Scientist: The target is a LysR substrate-binding domain-containing protein from Actinomycetes: MDDLLATVPGNGARTGIRLGTHPHILLGEWLRLLETELPYRAVDTSLDYSGAVLTHFLANDQVDVVFMGRVADHHAPPLPSGTTERVITIEPCGIALASTHPLASRGRVSLTDLAGETWIPPQGGDDGGTAMLRAACEAAGFTPRFRYAEVDFNSMVGFVAAGFAITLASPTWVPGDGVTVVALSSHSTDCYRVLRWRTATMPTSEIDILHRTYHKLYRSIVQRNTAALRWLADNPDSRPRLLDVPTG

The starting nanobody, numbered sequentially along its chain, is: QVQLVESGGALVQPGGSLRLSCAASGFTVSDASMRWYRQAPGKEREWVAAILRSGGKKTYEDSVKGRFTISRDDARNTVYLQMNSLKPEDTAVYYCAANVLTRLSPGYYKIARVHWGQGTQVTVSS

The two are predicted to dock like this:
Amino acid sequence: MDDLLATVPGNGARTGIRLGTHPHILLGEWLRLLETELPYRAVDTSLDYSGAVLTHFLANDQVDVVFMGRVADHHAPPLPSGTTERVITIEPCGIALASTHPLASRGRVSLTDLAGETWIPPQGGDDGGTAMLRAACEAAGFTPRFRYAEVDFNSMVGFVAAGFAITLASPTWVPGDGVTVVALSSHSTDCYRVLRWRTATMPTSEIDILHRTYHKLYRSIVQRNTAALRWLADNPDSRPRLLDVPTG
Amino acid sequence: QVQLVESGGALVQPGGSLRLSCAASGFTVSDASMRWYRQAPGKEREWVAAILRSGGKKTYEDSVKGRFTISRDDARNTVYLQMNSLKPEDTAVYYCAANVLTRLSPGYYKIARVHWGQGTQVTVSS
């Protein structure tokens, strides 16, 4: 044990980590935490909403590791040869809608309750999110209407609060600002948060640090939000699963 | 425009001392994580020391602990590497790197960028 922390992985290796990631609210705090936990690695980021583009960057040695969301395997971008993936978090989604919406007073809705709604689609789409949502809605008997693609997060909140559209909400979404999150009765829209990396170039010990630091931050942001904690206590099927770092 | 300029590299005898400087422009050094790396002939670039933006915590690669000290002068916007008890194995080109977090307009999102200096040669030989 004593020598594991004294023997820094990658001693004499590359000077930094090129992290491909989608934009997300946790990124800035995560980068600061990584400075503390990986002091020997400078982190350089490449942003894209597309999991397929991020995965392509990985395959072409433009990044060392990717953090992305994906859906179940049959919709997900394929994993390139020489790379591997770890699912680190599974997030059941709720529905974000205007606090004035007729469904806002329900604790729980089905996809069929949403048949007439206009959606802001999941960002990126090609990680399978838009296809997954469309398929789930079609299995429930309707085709979703997508509008307002490519809005940023702050604009999305405004559109939802004004009642122009609904969207999927992660467990880290804080109710407020005229938006209510209701639980979704189906898990067909669960999001998998994954790390993908090239096995020859990224030590597993550093992947483990990325995994643990992301979870530390995730727990911290949820703990700081009393409304989210209350909502998750009332909606146990919507609780995220933070998957443990694999043991040796 | 971010620039880093290293200076202070020289030829020194084993057991000697040398101070490297990294003058920064285009950002404030206390707002970045600052690092020194080195690259010996025919070898990969390796990390030497870091001074983190948060609290100014200093960390070192094992082979230089107790001999090298990283420091920061906010008034001069400069980072230093004090190298004592120099050994022939310390011979390398030394590079300063800045890991800058940049806020994206219009949101909170921050990205990380790494900026490199051109390097300064340190040679330790009798």
């Amino acid at each position: 044990m004593d020598d594991l922390l004294a023997t820094v992985p990658g001693n004499g290796a590359r000077t930094g980590i090129r992290l491909g990631t989608h934009p997300h609210i946790l990124l800035g705090e995560w980068l600061r935490l990584l400075e503390t936990e990986l002091p020997y690695r400078a982190v350089d980021t490449s942003l894209d909403y597309s999991g397929a583009v991020l995965t392509h960057f990985l395959a072409n040695d433009q990044v060392d590791v990717v953090f992305m969301g994906r859906v179940a395997d049959h919709h997900a971008p394929p994993l390139p040869s020489g790379t591997t993936e770890r699912v680190i978090t599974i997030e059941p989604c709720g529905i974000a809608l205007a606090s004035t919406h007729p469904l806002a007073s329900r604790g729980r809705v089905s996809l069929t309750d949403l048949a007439g709604e206009t959606w802001i689609p999941p960002q990126g789409g090609d990680d399978g999110g838009t296809a997954m949502l469309r398929a789930a809605c079609e299995a429930a008997g309707f085709t979703p209407r997508f509008r307002y693609a490519e809005v940023d997060f702050n604009s999305m909140v405004g559109f939802v609060a004004a009642g122009f559209a609904i969207t999927l909400a992660s467990p880290t979404w804080v109710p407020g600002d005229g938006v209510t999150v209701v639980a979704l009765s189906s898990h067909s829209t669960d999001c998998y948060r994954v790390l993908r990396w090239r096995t020859a170039t990224m030590p597993t010990s550093e992947i483990d640090i990325l995994h643990r630091t992301y979870h530390k931050l995730y727990r911290s942001i949820v703990q700081r939000n009393t409304a989210a904690l209350r909502w998750l206590a009332d909606n146990p099927d919507s609780r995220p699963r933070l998957l443990d770092v694999p043991t040796g | 425009q971010v620039q880093l300029v290293e200076s202070g590299g020289a030829l020194v005898q084993p057991g000697g001392s040398l101070r490297l400087s990294c003058a920064a422009s285009g950002f404030t050094v206390s707002d970045a994580s600052m690092r020194w790396y080195r690259q010996a002939p025919g070898k990969e670039r390796e990390w030497v020391a870091a001074i983190l933006r948060s609290g100014g915590k200093k960390t070192y690669e094992d082979s230089v602990k107790g001999r090298f000290t990283i420091s920061r002068d906010d008034a001069r916007n400069t980072v230093y590497l004090q190298m004592n008890s120099l050994k022939p194995e310390d011979t390398a080109v030394y590079y300063c790197a800045a890991n800058v977090l940049t806020r994206l307009s219009p949101g909170y999102y921050k990205i990380a960028r790494v900026h490199w200096g051109q390097g300064t040669q340190v040679t330790v030989s009798s």

Every structure and effect on binding here comes from computation, not experiment.

What happens with Y109N and I111Q together, in the binder's CDR3?

Colleague: The pair is predicted to be harmless but no better, so the baseline stays. Y109 rests against the target's P23, H24 and I25 loop, whereas asparagine only grazes target P23 and Y49. Glutamine at 111 keeps the isoleucine's contact with target L47, and binder N99 gains packing against target V43.

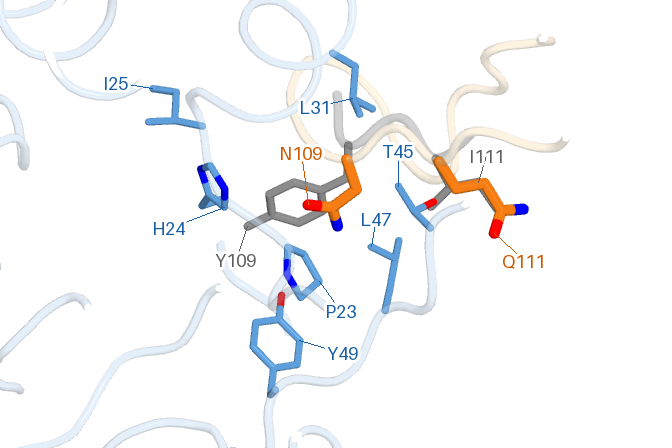
Y109N and I111Q are shown near target P23, H24, I25, L47 and Y49, with old side chains gray, new ones orange and target residues blue. Throughout, dashed lines are the polar contacts of just the one model drawn; the description keeps to bonds found in a majority of the models.

Scientist: What about Y109G alone?

Colleague: It underperforms in silico and is dropped. Glycine removes the ring that lies against target P23, H24 and I25, but it cannot be placed reliably, so the cause is uncertain.

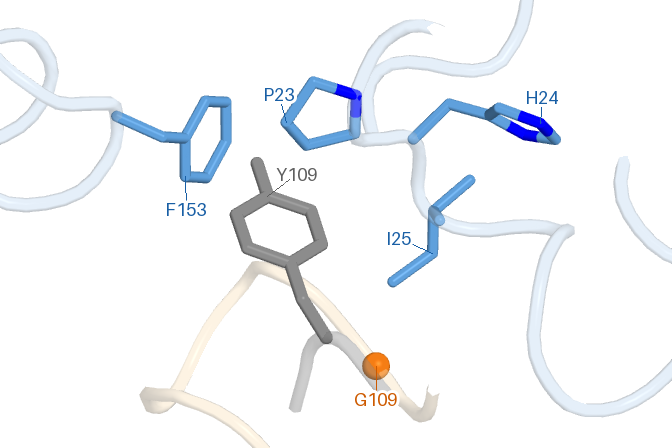
Y109G is shown with target P23, H24, I25 and F153.

Scientist: How do P106G and K110V, both in CDR3, fare?

Colleague: They are predicted to be helpful and become part of the baseline. Position 106 has no stable target contact before or after. K110 touches the target helix at G28 but brings its positive charge near R32. Valine keeps the G28 contact without that charge. Relief of repulsion is a plausible reason, though this step doesn't separate the mutations.

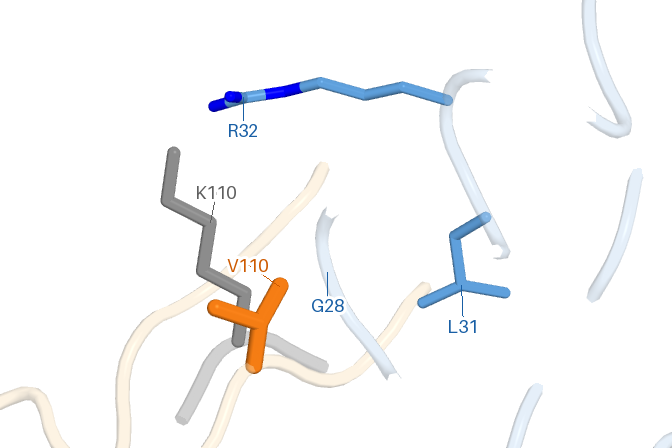
K110V is shown beside target G28, L31 and R32.

Scientist: And V114D, further along CDR3?

Colleague: That mutation is predicted to be harmful, so valine stays. V114 lies along the target strand at A42, V43 and D44. Aspartate still touches D44 and hydrogen-bonds to it through its backbone, but sets one negative charge beside another, which probably costs more than the bond returns. Binder L101 and A112 also lose contact with target L31.

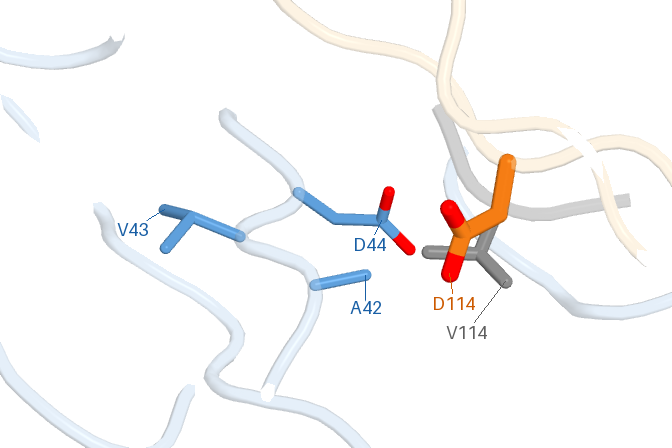
V114D is shown against target A42, V43 and D44.

Scientist: What does N99H do, near the start of CDR3?

Colleague: It underperforms badly in silico and is discarded. N99 sits against target A42 and hydrogen-bonds to the backbone of V43. Histidine has no dependable modelled position, so I can only infer that its larger ring fails to reproduce the amide's fit.

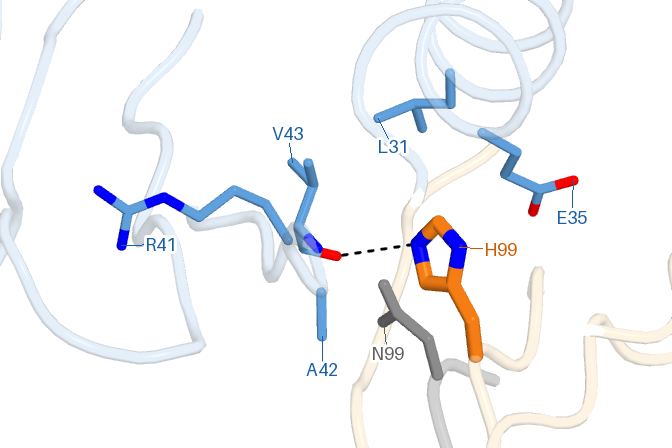
N99H is shown with target L31, E35, R41, A42 and V43.

Scientist: Suppose CDR3 takes V110I and V114L together.

Colleague: This step is predicted to be very harmful, and both valines stay. I110 still meets target G28, while L114 keeps A42 but loses V43 and D44. The binder's framework Y37 also loses its hydrogen bond to the backbone of target Y40. The extra bulk may disturb a close fit, but neither mutation can be blamed alone.

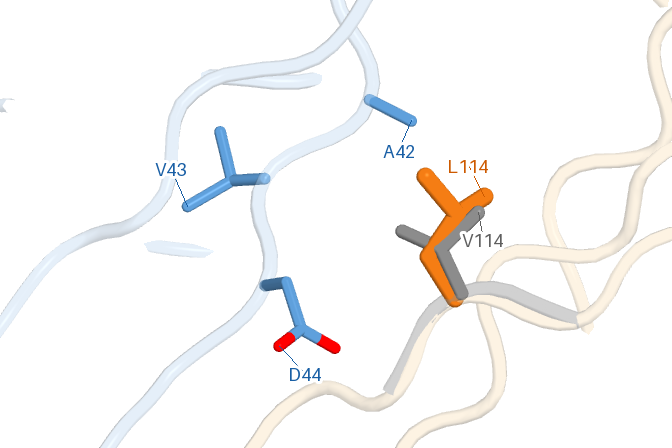
V114L is shown alongside target A42, V43 and D44.

Scientist: How about S33A, in CDR1?

Colleague: It outperforms the baseline in silico and is carried forward. Serine touches and hydrogen-bonds to E35 on the target helix. Alanine keeps only the packing, and binder L52 loses its E35 contact. Those losses don't explain the gain, although a partly buried hydroxyl may not repay the cost of shedding water.

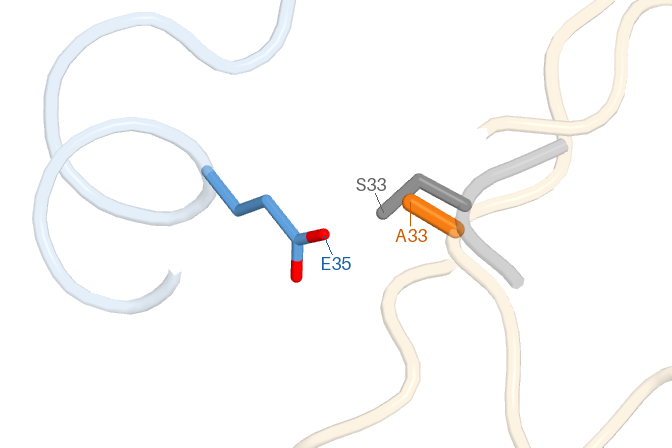
S33A is shown next to target E35.

Scientist: Back in CDR3, what comes of Y108Q?

Colleague: It is predicted to be harmless, with no gain, so tyrosine remains. The ring contacts target I25, F153 and N154. Glutamine keeps I25, gives up F153 and hydrogen-bonds to N154, so a polar interaction may offset the lost aromatic packing.

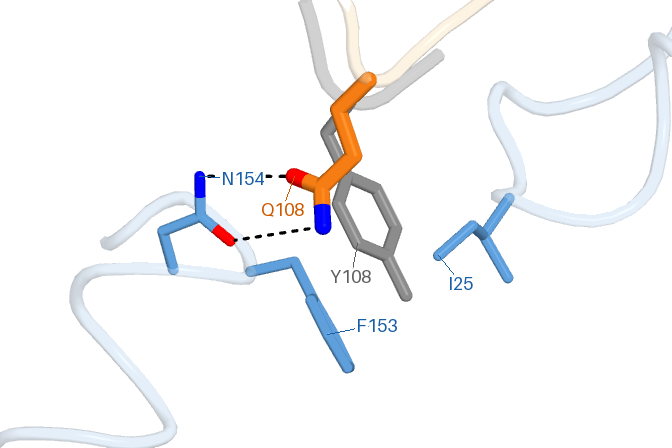
Y108Q is shown with target I25, F153 and N154.

Scientist: And R113I, in the same loop?

Colleague: Isoleucine underperforms in silico, and the baseline keeps arginine. R113 hydrogen-bonds to the backbone of target T45. Isoleucine's short, nonpolar side chain cannot do that and only brushes V43 and D44, which likely accounts for the decline.

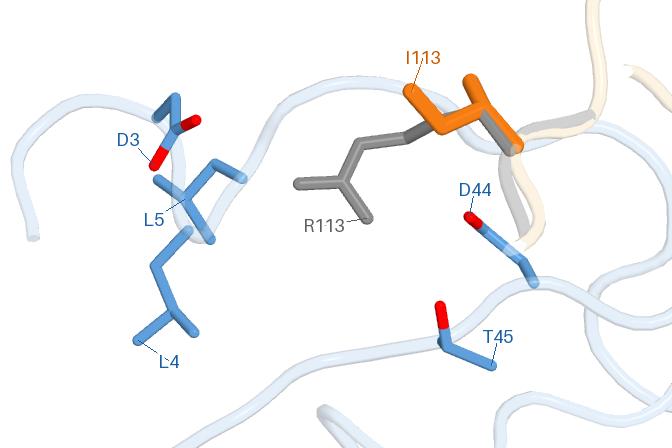
R113I is shown near target D3, L4, L5, D44 and T45.

Scientist: What does Y109G do on the current baseline?

Colleague: Here it is predicted to be helpful, and it is kept. Tyrosine contacts target P23, H24 and F153 and hydrogen-bonds to Y49, while glycine scarcely reaches P23 and L47. However, binder Y108 now settles against P23 and H24, and L52 regains target E35. In exchange, binder Y108, I111 and A112 lose target N154, L47 and L31, respectively.

Glycine may let the neighbouring ring take over the target loop. Since the same mutation underperforms before S33A, P106G and K110V are present, its effect appears to depend on the surrounding sequence.

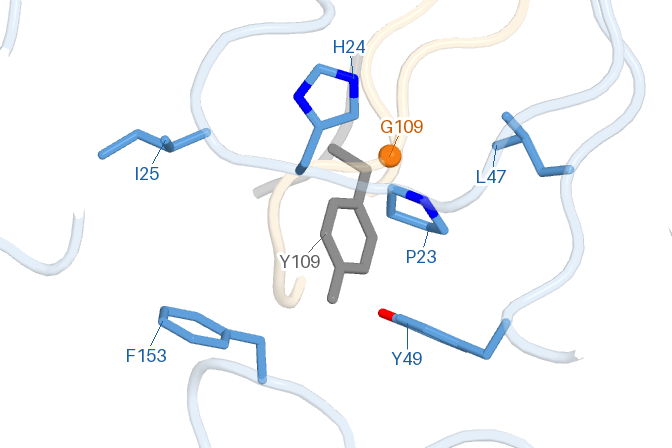
Y109G is shown among target P23, H24, I25, L47, Y49 and F153.

Scientist: What about combining G109K and A112I in CDR3?

Colleague: The combination underperforms severely in silico and is set aside. G109 makes only glancing contact, but A112 nestles against target T45, with hydrogen bonding between their backbones. Neither replacement can be positioned with confidence. A branched side chain at 112 might disrupt that strand pairing, though the lysine could also be responsible.

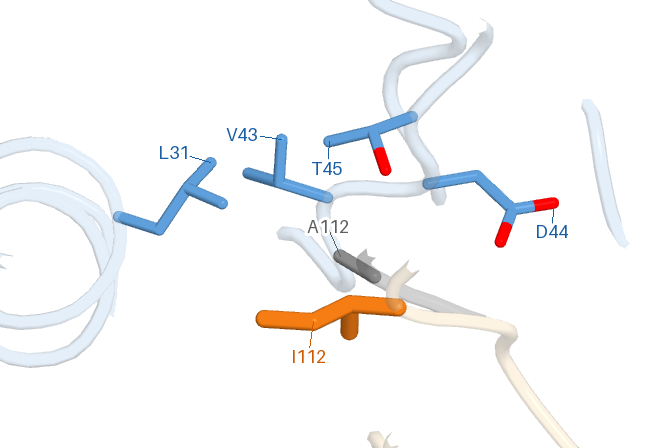
A112I is shown with target L31, V43, D44 and T45.

Scientist: What if A33S returns serine to CDR1?

Colleague: The reversal is predicted to be harmful, so alanine stays. Both residues touch target E35, and this time serine makes no hydrogen bond. The contacts offer little explanation, but both comparisons favor alanine, whether or not the hydroxyl finds a partner.

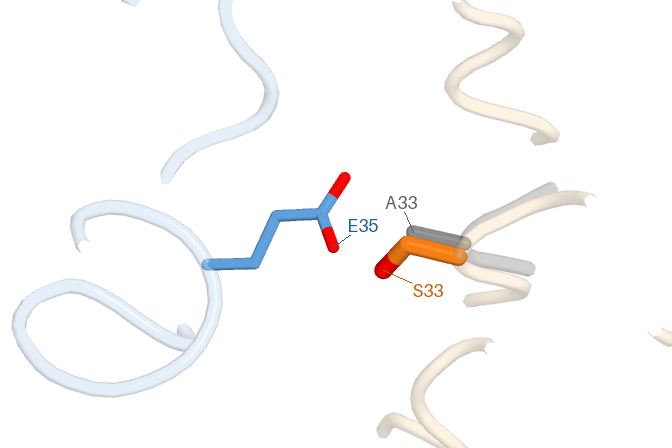
A33S is shown beside target E35.

Scientist: How do S54D in CDR2 and V100T in CDR3 compare with the baseline?

Colleague: Together they outperform it in silico, and both are adopted. S54 has no persistent target contact, whereas aspartate forms a salt bridge with R32 on the target helix. Position 100 has no steady partner either way. Binder I111 also regains target L47, and A112 picks up target D44. The charge pairing is an appealing explanation, but a contribution from V100T cannot be excluded.

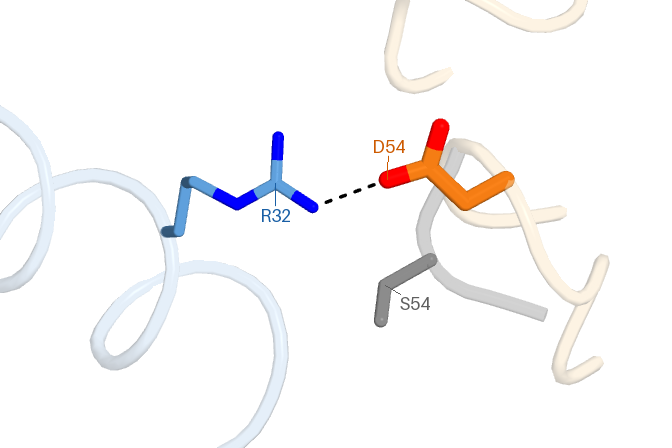
S54D is shown with target R32.

Scientist: What happens with Y108G in CDR3?

Colleague: It is predicted to be harmful and is not kept. Y108 now spreads across target P23, H24, I25 and F153, and glycine replaces all that with a backbone hydrogen bond to H24. Binder V110 also loses its backbone bond to target T45, and A112 its contact with D44. Given that glutamine is tolerated earlier, this position seems to need a side chain that reaches the target, though not necessarily a ring.

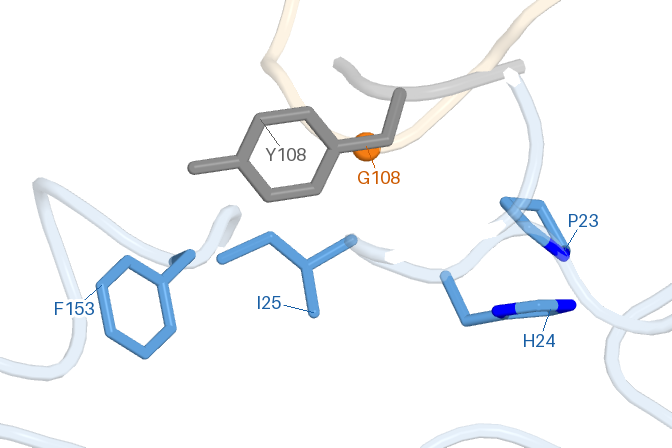
Y108G is shown against target P23, H24, I25 and F153.

Scientist: And G106Q, also in CDR3?

Colleague: It comes out about level in silico, leaving the baseline unchanged. Glycine skims target F153, and glutamine just as lightly meets D152 and N154, while binder I111 loses target L47. Position 106 appears peripheral, which may explain the tolerance.

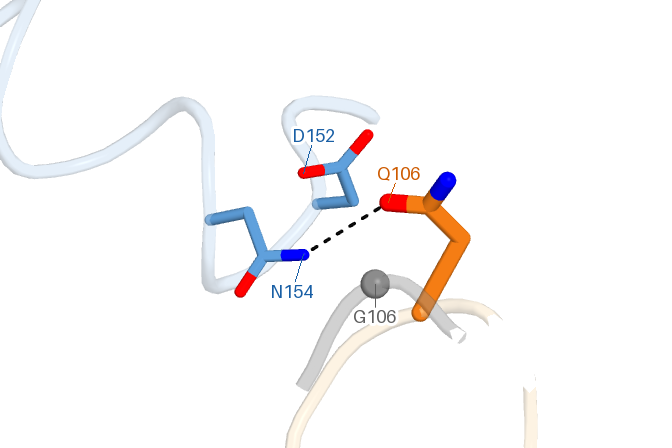
G106Q is shown near target D152 and N154.

Scientist: Which design is best overall?

Colleague: The one carrying S33A, S54D, V100T, P106G, Y109G and K110V. It far outperforms the start in silico, and its interface is predicted with confidence. Its sequence is: QVQLVESGGALVQPGGSLRLSCAASGFTVSDAAMRWYRQAPGKEREWVAAILRDGGKKTYEDSVKGRFTISRDDARNTVYLQMNSLKPEDTAVYYCAANTLTRLSGGYGVIARVHWGQGTQVTVSS

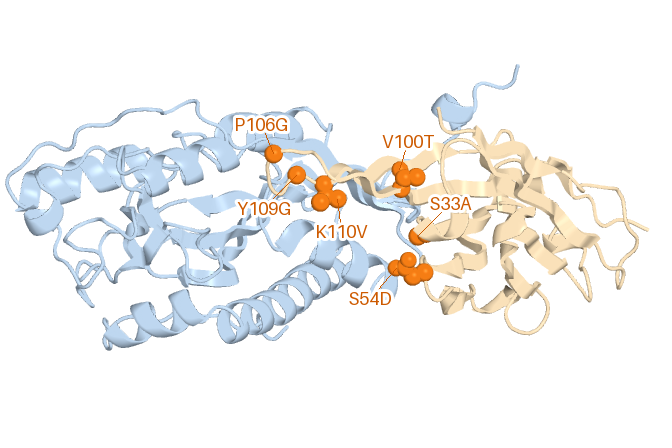
The whole final complex is shown with the target pale blue, the binder pale orange and side chains that differ from the start as orange spheres.

Scientist: So what does this target want from a binder?

Colleague: The predictions favor a CDR3 fitted closely to the target strand from A42 to T45. That means a compact amide at binder 99, alanine pairing its backbone at 112, arginine donating a hydrogen bond at 113 and a small, nonpolar valine at 114.

Along the target helix, they favor alanine at binder 33 against E35. They also favor an uncharged valine at 110 and an aspartate at 54 facing target R32, though each arrives with a companion mutation. The target's P23 to I25 loop suits a substantial side chain at binder 108, with glycine at 109 favored only in the later background. Binder R35, Y37, R45, W47 and T59 add contacts around target T15 and P39 to A42, but no step tests them.

The predictions argue against histidine at 99, glycine at 108, isoleucine at 113 and an acid at 114 beside target D44. They also disfavor the bulkier pairs V110I with V114L and G109K with A112I.